Antibody Fv variants against a SWIM-type domain-containing protein

The target is a SWIM-type domain-containing protein from Methanomicrobiales.

Target sequence: MDVTGFFTRLQEEGELTPFLRDEIIRIFGDRGRKALKALDERRVKKYRDFFVVVGTSDEYIVEDEFCSCPVYLYRGGGCWHVLAVKIAALTGDFEEYDLWYQDSWNAGSPADKQYLS

Starting VH and VL, each numbered sequentially: VH: EVQLLESGGGLVQPGGSLRLSCAASGFTFSNFAMSWVRQAPGKGLEWVSSIQPVPSYIYYADSVKGRFTISRDNSKNTLYLQMNSLRAEDTAVYYCARNAKYSRGRKNTEAVWGQGTTVTVSS VL: QAVLTQPASLSASPGASASLTCTLRSGINVGEYYVYWYQQKPGSPPQYLLRYYSDSSKQQGSGVPSRFSGSKDASANAGILLISGLQSEDEADYYCMIRYKGRLVFGGGTKLTVL

Predicted complex (target, then binder):
């Protein structure tokens, strides 16, 4: 199915079935694989203000079609972080924190940044 | 422990209105699609309406479209069903349901049902 | 034509197995859907039993005995609930369900009698 048909189907089902996971890989390729891995590893997080996607060494703010990652900032699109958030928003497959994102920074170092669950 | 507690049922005349509520606890409410499912006396299960985690995605059974409105308040962990222009055939037990979601190894992702609230539409 | 079809009733002996079928309408491929199963005893709300997509993608409900299991018969375009080692408390109504076009579509239910 095409991109539009995929998101329509995902919206209708409201969950990421193995069928739809296979479609993500077929449609989006490597971006799809990375998005799925992030979802499976609970790396998509929602704060009061926006979504955050945790990478290997950094994390990126995602809001609507915007991502703060280098790929998005220099190319204007095509990053897997936005894809991961689009999927998560339709399925509820994210970790939610009832706090503002900057407040997670007030714990100090990355080891002191604790995500409330 | 996941809990869903329905309220707002009662006896109402045809053409009347009721608002059902479902108080949710024990899980992150905003992460789950929620549904209303009803069961008329002696009958099977009939889906009424669903609301996805993204609120713009709402679905209704044809039998209730235009008369019923589902909504959710994620800050209050509450699901609502506004029922207008009620008919005798709307008489049923109304269940609040948390939809299951796919989760590789995640816990607390199964479908859960409330105890139900009874709506009787009678002259 | 109904989206999901279940036989209205089924009888089986204590200790035997019961195989409850949930047949999808032509044009809807069972291989693309989780098939959900619910048990309902008289006077009680439905209880989630399990869902089945494949042997590698399934979920048992909390506290549901392992003698309840799901499968699919692709040639019959059907989901299957197997109840092995039938006990008298397994006498109940059983509903299947799929998520289809934004809807939760239920079968008509099967009344299982344990004789």
């Amino acid at each position: 199915m095409d991109v539009t048909g995929f998101f329509t189907r995902l919206q209708e089902e409201g969950e990421l079935t193995p069928f739809l996971r296979d479609e993500i890989i077929r449609i989006f390729g490597d971006r799809g694989r990375k998005a799925l891995k992030a979802l499976d590893e609970r790396r998509v997080k929602k704060y009061r203000d926006f979504f955050v996607v945790v990478g290997t060494s950094d994390e990126y703010i995602v809001e609507d079609e915007f991502c703060s990652c280098p790929v998005y900032l220099y190319r204007g699109g095509g990053c897997w972080h936005v894809l991961a958030v689009k999927i998560a928003a339709l399925t509820g497959d994210f970790e939610e924190y009832d706090l503002w994102y900057q407040d997670s920074w007030n714990a100090g170092s990355p080891a002191d940044k604790q995500y409330l669950s | 422990e996941v809990q869903l507690l329905e309220s707002g049922g009662g006896l109402v005349q045809p053409g009347g209105s009721l608002r059902l509520s479902c108080a949710a606890s024990g899980f992150t409410f905003s992460n789950f699609a929620m549904s209303w499912v009803r069961q008329a006396p002696g009958k099977g299960l009939e889906w009424v309406s669903s609301i996805q985690p993204v609120p713009s995605y709402i679905y209704y059974a044809d039998s209730v479209k235009g008369r019923f409105t589902i909504s959710r308040d994620n800050s209050k962990n509450t699901l609502y069903l506004q029922m207008n222009s009620l008919r005798a055939e709307d008489t049923a037990v109304y269940y609040c349901a948390r939809n299951a979601k796919y989760s590789r190894g995640r816990k607390n992702t199964e479908a859960v049902w409330g105890q139900g609230t009874t709506v009787t539409v009678s002259s | 034509q109904a989206v999901l079809t279940q036989p209205a009733s089924l009888s089986a002996s204590p200790g035997a197995s019961a195989s409850l079928t949930c047949t999808l309408r032509s044009g809807i491929n069972v291989g693309e859907y989780y098939v959900y199963w619910y048990q309902q005893k008289p006077g009680s709300p439905p209880q989630y039993l399990l869902r089945y997509y494949s042997d590698s993608s399934k979920q048992q409900g909390s506290g549901v005995p392992s003698r309840f299991s799901g499968s699919k018969d692709a040639s019959a375009n059907a989901g299957i609930l197997l109840i092995s080692g039938l006990q008298s408390e397994d006498e109940a109504d059983y509903y299947c369900m799929i998520r289809y076009k934004g809807r939760l579509v239920f079968g008509g239910g099967t009344k299982l009698t344990v004789l």

All structures and binding outcomes here are computed predictions, and none was measured experimentally.

Round 1 puts aspartate in place of VL Glu32, in CDR-L1, and the variant ranks far lower than the starting design. The glutamate forms a salt bridge with target Arg9 and lies against target Phe19. With aspartate, the complex cannot be modelled reliably. The charge is unchanged, so the likely problem is reach, since aspartate is one carbon shorter.

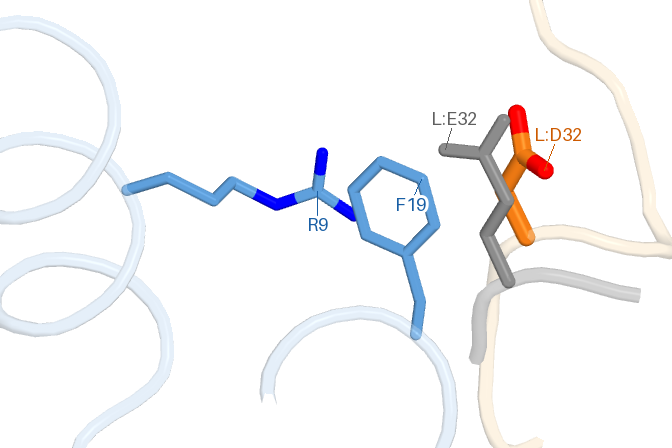
Aspartate in place of VL Glu32 near target Arg9 and Phe19, with the old side chain gray, the new one orange and target residues blue. In every panel, a dashed line is a polar contact in that particular model; only those that persist from model to model count as bonds in the text.

In round 2, alanine in place of VH Gln52, in CDR-H2, leaves the ranking about the same. The glutamine only grazes target Gln11, Glu12, Gly14 and Leu90, and alanine makes no consistent contact, so there appears to be little to lose at this stage. The starting design remains the current lead.

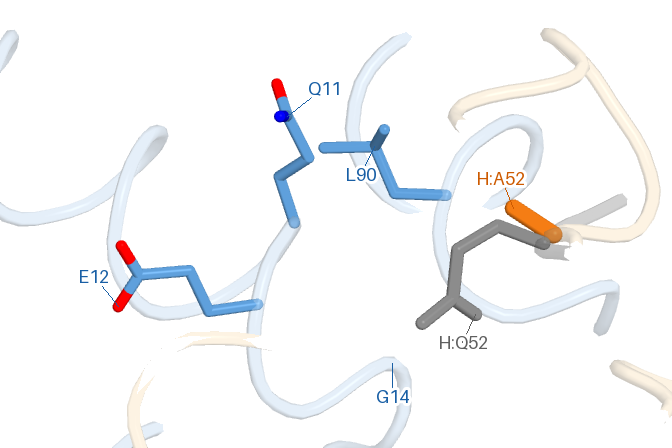
Alanine in place of VH Gln52, with target Gln11, Glu12, Gly14 and Leu90.

Round 3 tries threonine in place of VL Tyr53, in CDR-L2, and ranks lower. The tyrosine rests against target Pro18 and Phe19 and hydrogen-bonds to the backbone of the latter. The variant has no dependable placement on the target, but a small, branched side chain probably cannot cover these two helical residues as a ring does. Tyrosine stays.

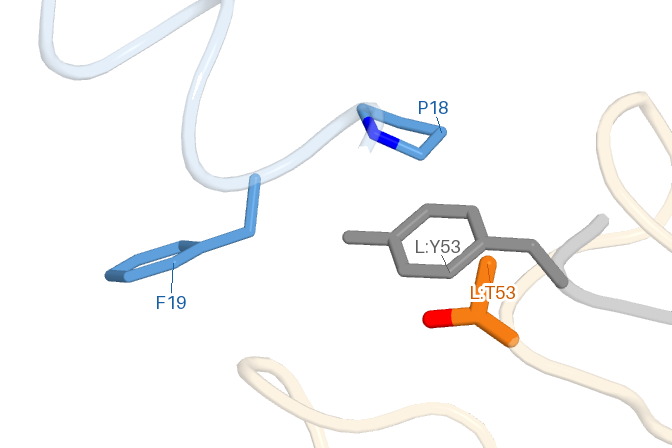
Threonine in place of VL Tyr53, with target Pro18 and Phe19.

With asparagine in place of VH Val54, in CDR-H2, round 4 ranks higher and becomes the current lead. Valine sits against target Ala89, whereas asparagine only brushes target Ala89 and Leu90. Nearby, VH Gln52 gains a hydrogen bond to the backbone of target Glu12, VH Tyr57 gains one to target Gln11, and VH Pro53 settles against target Thr91. Meanwhile VH Asn31, VH Lys101 and VL Gly102 lose hydrogen bonds to the target backbone. The benefit may come from the way CDR-H2 seats as a whole.

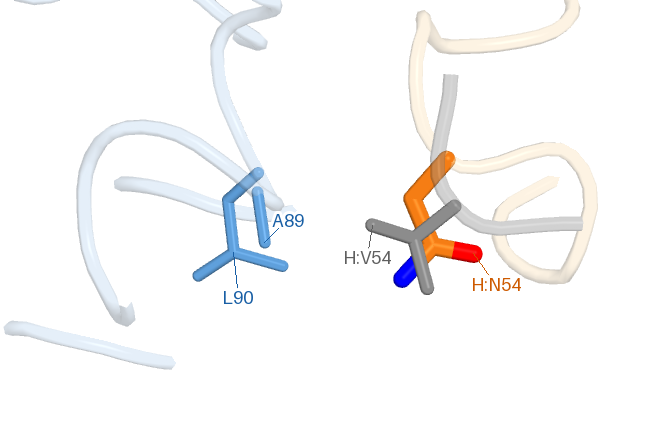
Asparagine in place of VH Val54, with target Ala89 and Leu90.

Round 5 combines leucine in place of VL Tyr53 with isoleucine in place of VL Ser57, both in CDR-L2. The pair ranks far lower and is dropped. In the current lead, the tyrosine covers target Pro18 and Phe19, and the serine just reaches that proline. The variant yields no trustworthy model. Losing the ring, adding bulk beside it, or both could be responsible.

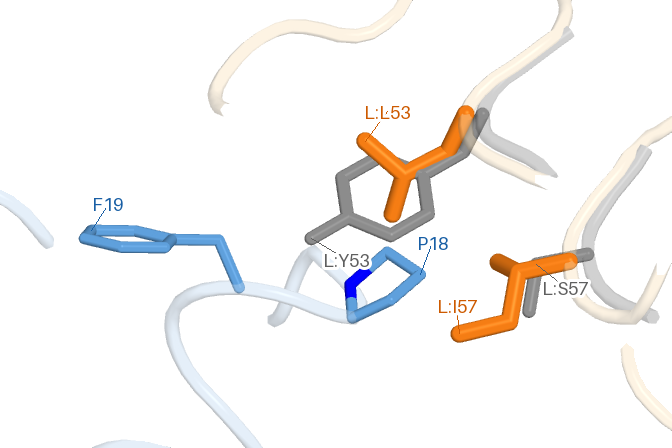
Leucine in place of VL Tyr53 and isoleucine in place of VL Ser57, overlaid on the earlier design's pose beside target Pro18 and Phe19.

Round 6 combines phenylalanine in place of VL Tyr53 with valine in place of VL Arg99, in CDR-L3. This design ranks higher, and both replacements are carried forward. Phenylalanine keeps the contact with target Pro18 and Phe19 without the backbone hydrogen bond. Valine gives up the arginine's salt bridge to target Glu15 and its hydrogen bond to the backbone of target Glu13, and only skims target Glu12 and Glu13. These losses do not explain the gain, and neither replacement can be credited alone.

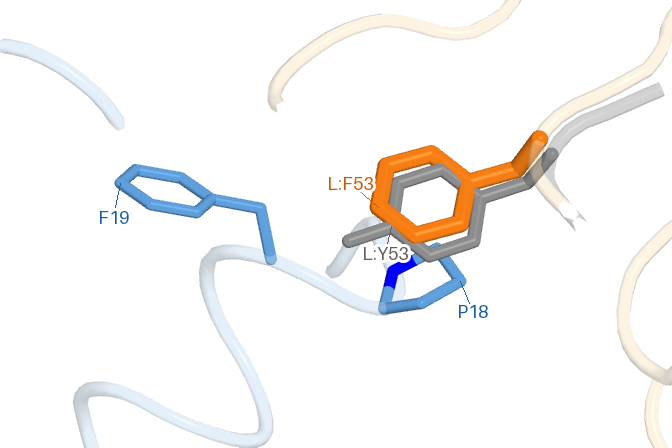
Phenylalanine in place of VL Tyr53, with target Pro18 and Phe19.

Phenylalanine in place of VH Tyr57, in CDR-H2, ranks about level with the current lead in round 7 and is not kept. The ring still lies against target Gln11 and Leu90. Its hydrogen bond to that glutamine disappears, while VH Asn31 regains one to the backbone of target Phe94. The hydroxyl appears dispensable.

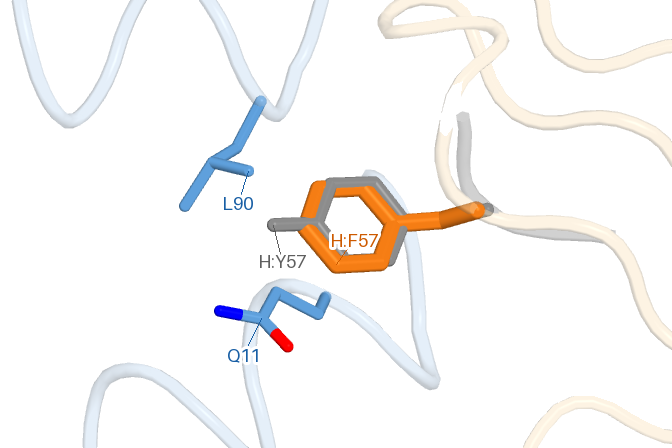
Phenylalanine in place of VH Tyr57, with target Gln11 and Leu90.

Round 8 puts glycine in place of VL Lys101, in CDR-L3, and the result ranks higher, taking over as the current lead. Both residues make only glancing contact with target Glu12, so the contacts offer no explanation. Glycine may let the loop adopt a more comfortable backbone shape.

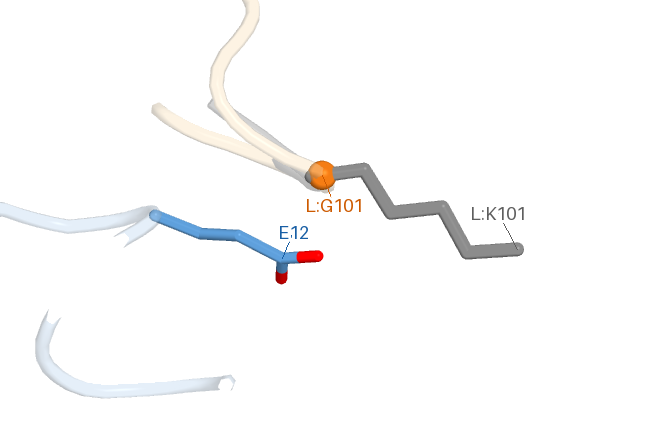
Glycine in place of VL Lys101, with target Glu12.

In round 9, glutamate in place of VH Tyr57 ranks lower, so tyrosine is retained. Glutamate still meets target Gln11 but no longer target Leu90. VH Pro53 loses contact with target Thr91, VH Tyr102 loses target Arg21, and the salt bridge from VH Lys101 to target Asp93 breaks, although VH Arg104 gains contact with target Asp40. A carboxylate probably suits this partly nonpolar site poorly.

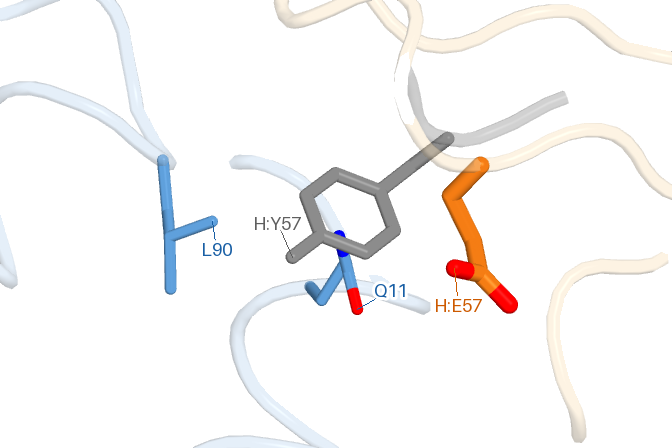
Glutamate in place of VH Tyr57, with target Gln11 and Leu90.

Round 10 tests histidine in place of VL Tyr34, in CDR-L1. It ranks far lower and is set aside. Tyrosine lies across target Thr17 and Pro18, where a loop meets a helix, and the histidine variant cannot be placed with any certainty. Its smaller, more polar ring may be a poor cover for that surface.

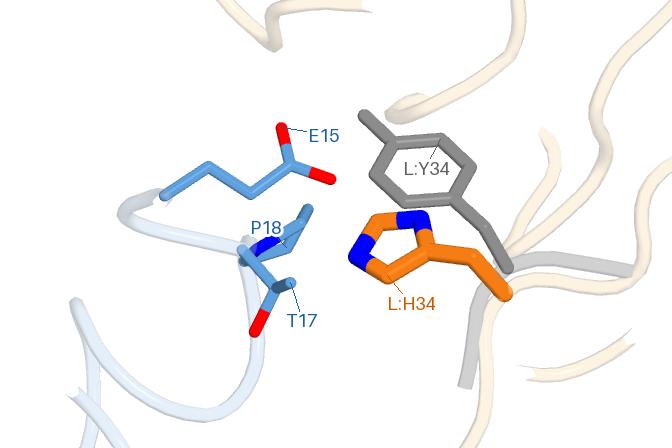
Histidine in place of VL Tyr34, overlaid on the earlier design's pose beside target Glu15, Thr17 and Pro18.

With lysine in place of VH Ala100, in CDR-H3, round 11 ranks far lower than the current lead. Alanine lightly touches target Glu15. Lysine hydrogen-bonds to the backbone of target Glu13, and the Fv shifts on the target. VH Tyr59 and VL Tyr36 gain hydrogen bonds to target Gln11 and Glu15, respectively, but VH Gln52, Pro53 and Lys101 lose their links to target Glu12, Thr91 and Asp93. The long side chain seems to fit only by displacing the interface, and alanine stays.

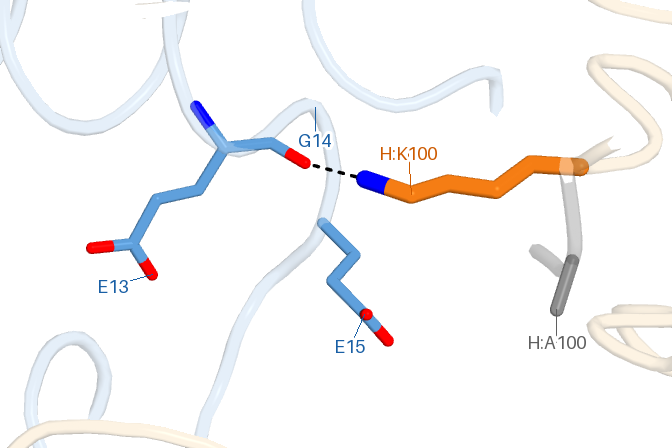
Lysine in place of VH Ala100, with the old binder overlaid on the new pose beside target Glu13, Gly14 and Glu15.

Round 12 pairs tryptophan in place of VL Glu32 with lysine in place of VL Gly102, in CDR-L3. Together they rank far lower, and neither is kept. The glutamate holds target Arg9 through a salt bridge and a backbone hydrogen bond and also meets target Phe19, while the glycine grazes target Glu12. No reliable complex emerges for the variant. Losing the salt bridge is a plausible cause, but replacing the glycine could also contribute.

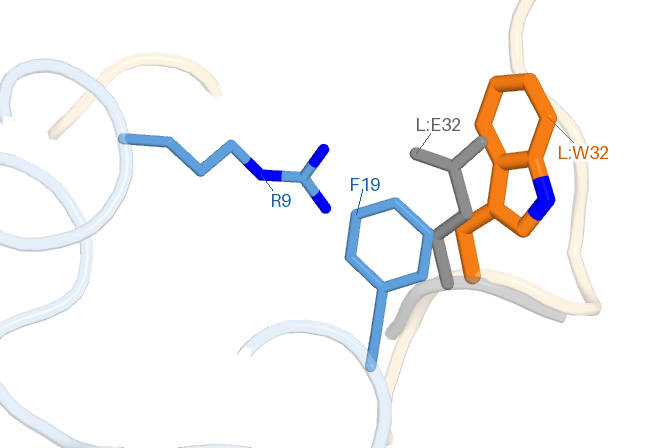
Tryptophan in place of VL Glu32, overlaid on the earlier design's pose beside target Arg9 and Phe19.

Isoleucine in place of VH Tyr57 leaves the ranking essentially unchanged in round 13, and the current lead stands. Isoleucine keeps the contact with target Gln11 but not with target Leu90. Glutamate loses that same contact, which suggests that its lower rank owes more to charge than to the missing ring.

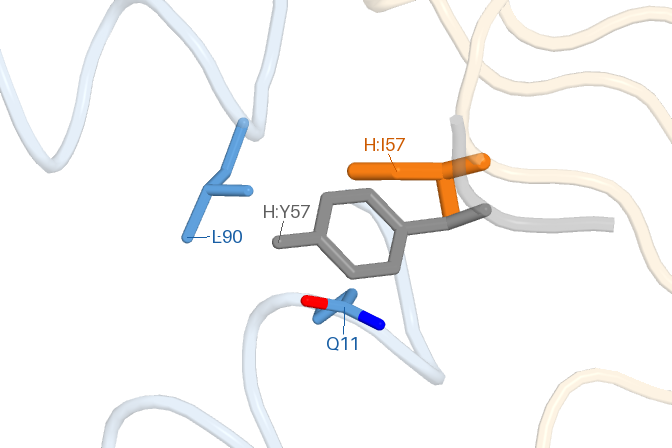
Isoleucine in place of VH Tyr57, with target Gln11 and Leu90.

Round 14 puts isoleucine in place of VL Tyr34, which ranks lower and is not adopted. Like tyrosine, it rests against target Thr17 and Pro18. VL Tyr36 also gains a hydrogen bond to target Glu15, and VL Val99 closes against target Glu13. The contacts do not account for the drop, though tyrosine's broad ring may match this surface better than either isoleucine or histidine.

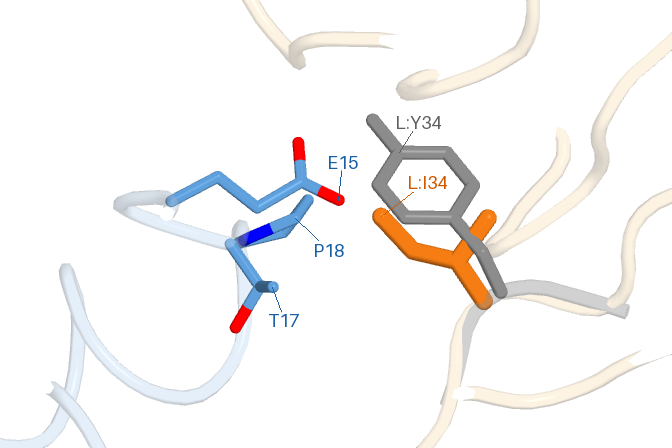
Isoleucine in place of VL Tyr34, with target Glu15, Thr17 and Pro18.

The best design overall is the one from round 8, which ranks far higher than the start and has a confidently predicted interface. It carries asparagine in place of VH Val54, phenylalanine in place of VL Tyr53, valine in place of VL Arg99 and glycine in place of VL Lys101.

Final VH and VL: VH: EVQLLESGGGLVQPGGSLRLSCAASGFTFSNFAMSWVRQAPGKGLEWVSSIQPNPSYIYYADSVKGRFTISRDNSKNTLYLQMNSLRAEDTAVYYCARNAKYSRGRKNTEAVWGQGTTVTVSS VL: QAVLTQPASLSASPGASASLTCTLRSGINVGEYYVYWYQQKPGSPPQYLLRYFSDSSKQQGSGVPSRFSGSKDASANAGILLISGLQSEDEADYYCMIVYGGRLVFGGGTKLTVL

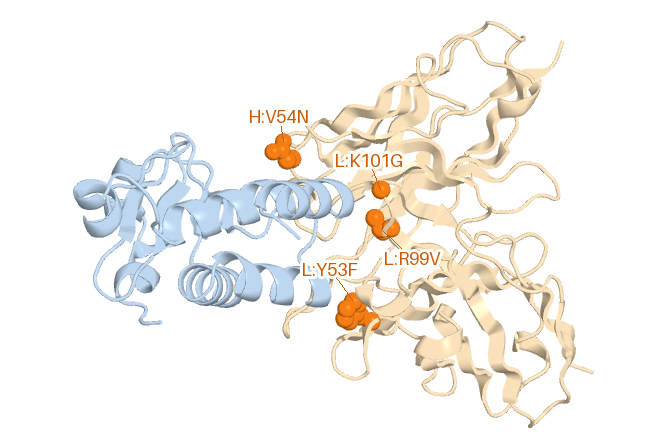
The whole final complex, with the target pale blue, the binder pale orange and side chains that differ from the start as orange spheres.

For this target, the predictions favor a VL that covers target Arg9 and the stretch from Thr17 to Phe19. That means glutamate at VL 32, tyrosine at VL 34 and an aromatic ring at VL 53, where the hydroxyl appears optional. They also favor asparagine at VH 54, glycine at VL 101, a small residue at VH 100, and tyrosine, phenylalanine or isoleucine at VH 57. Valine at VL 99 is supported only together with VL Phe53.

The final model also has VH Tyr102 against target Leu16 and Arg21, VL Arg51 paired with target Glu15, and VH Lys101 and Arg106 paired with target Asp93, although no round tests these positions. The predictions argue against shortening VL Glu32, swapping the rings at VL 34 and 53 for smaller side chains, placing an acid at VH 57 or crowding VH 100 with lysine, even when a replacement brings new hydrogen bonds.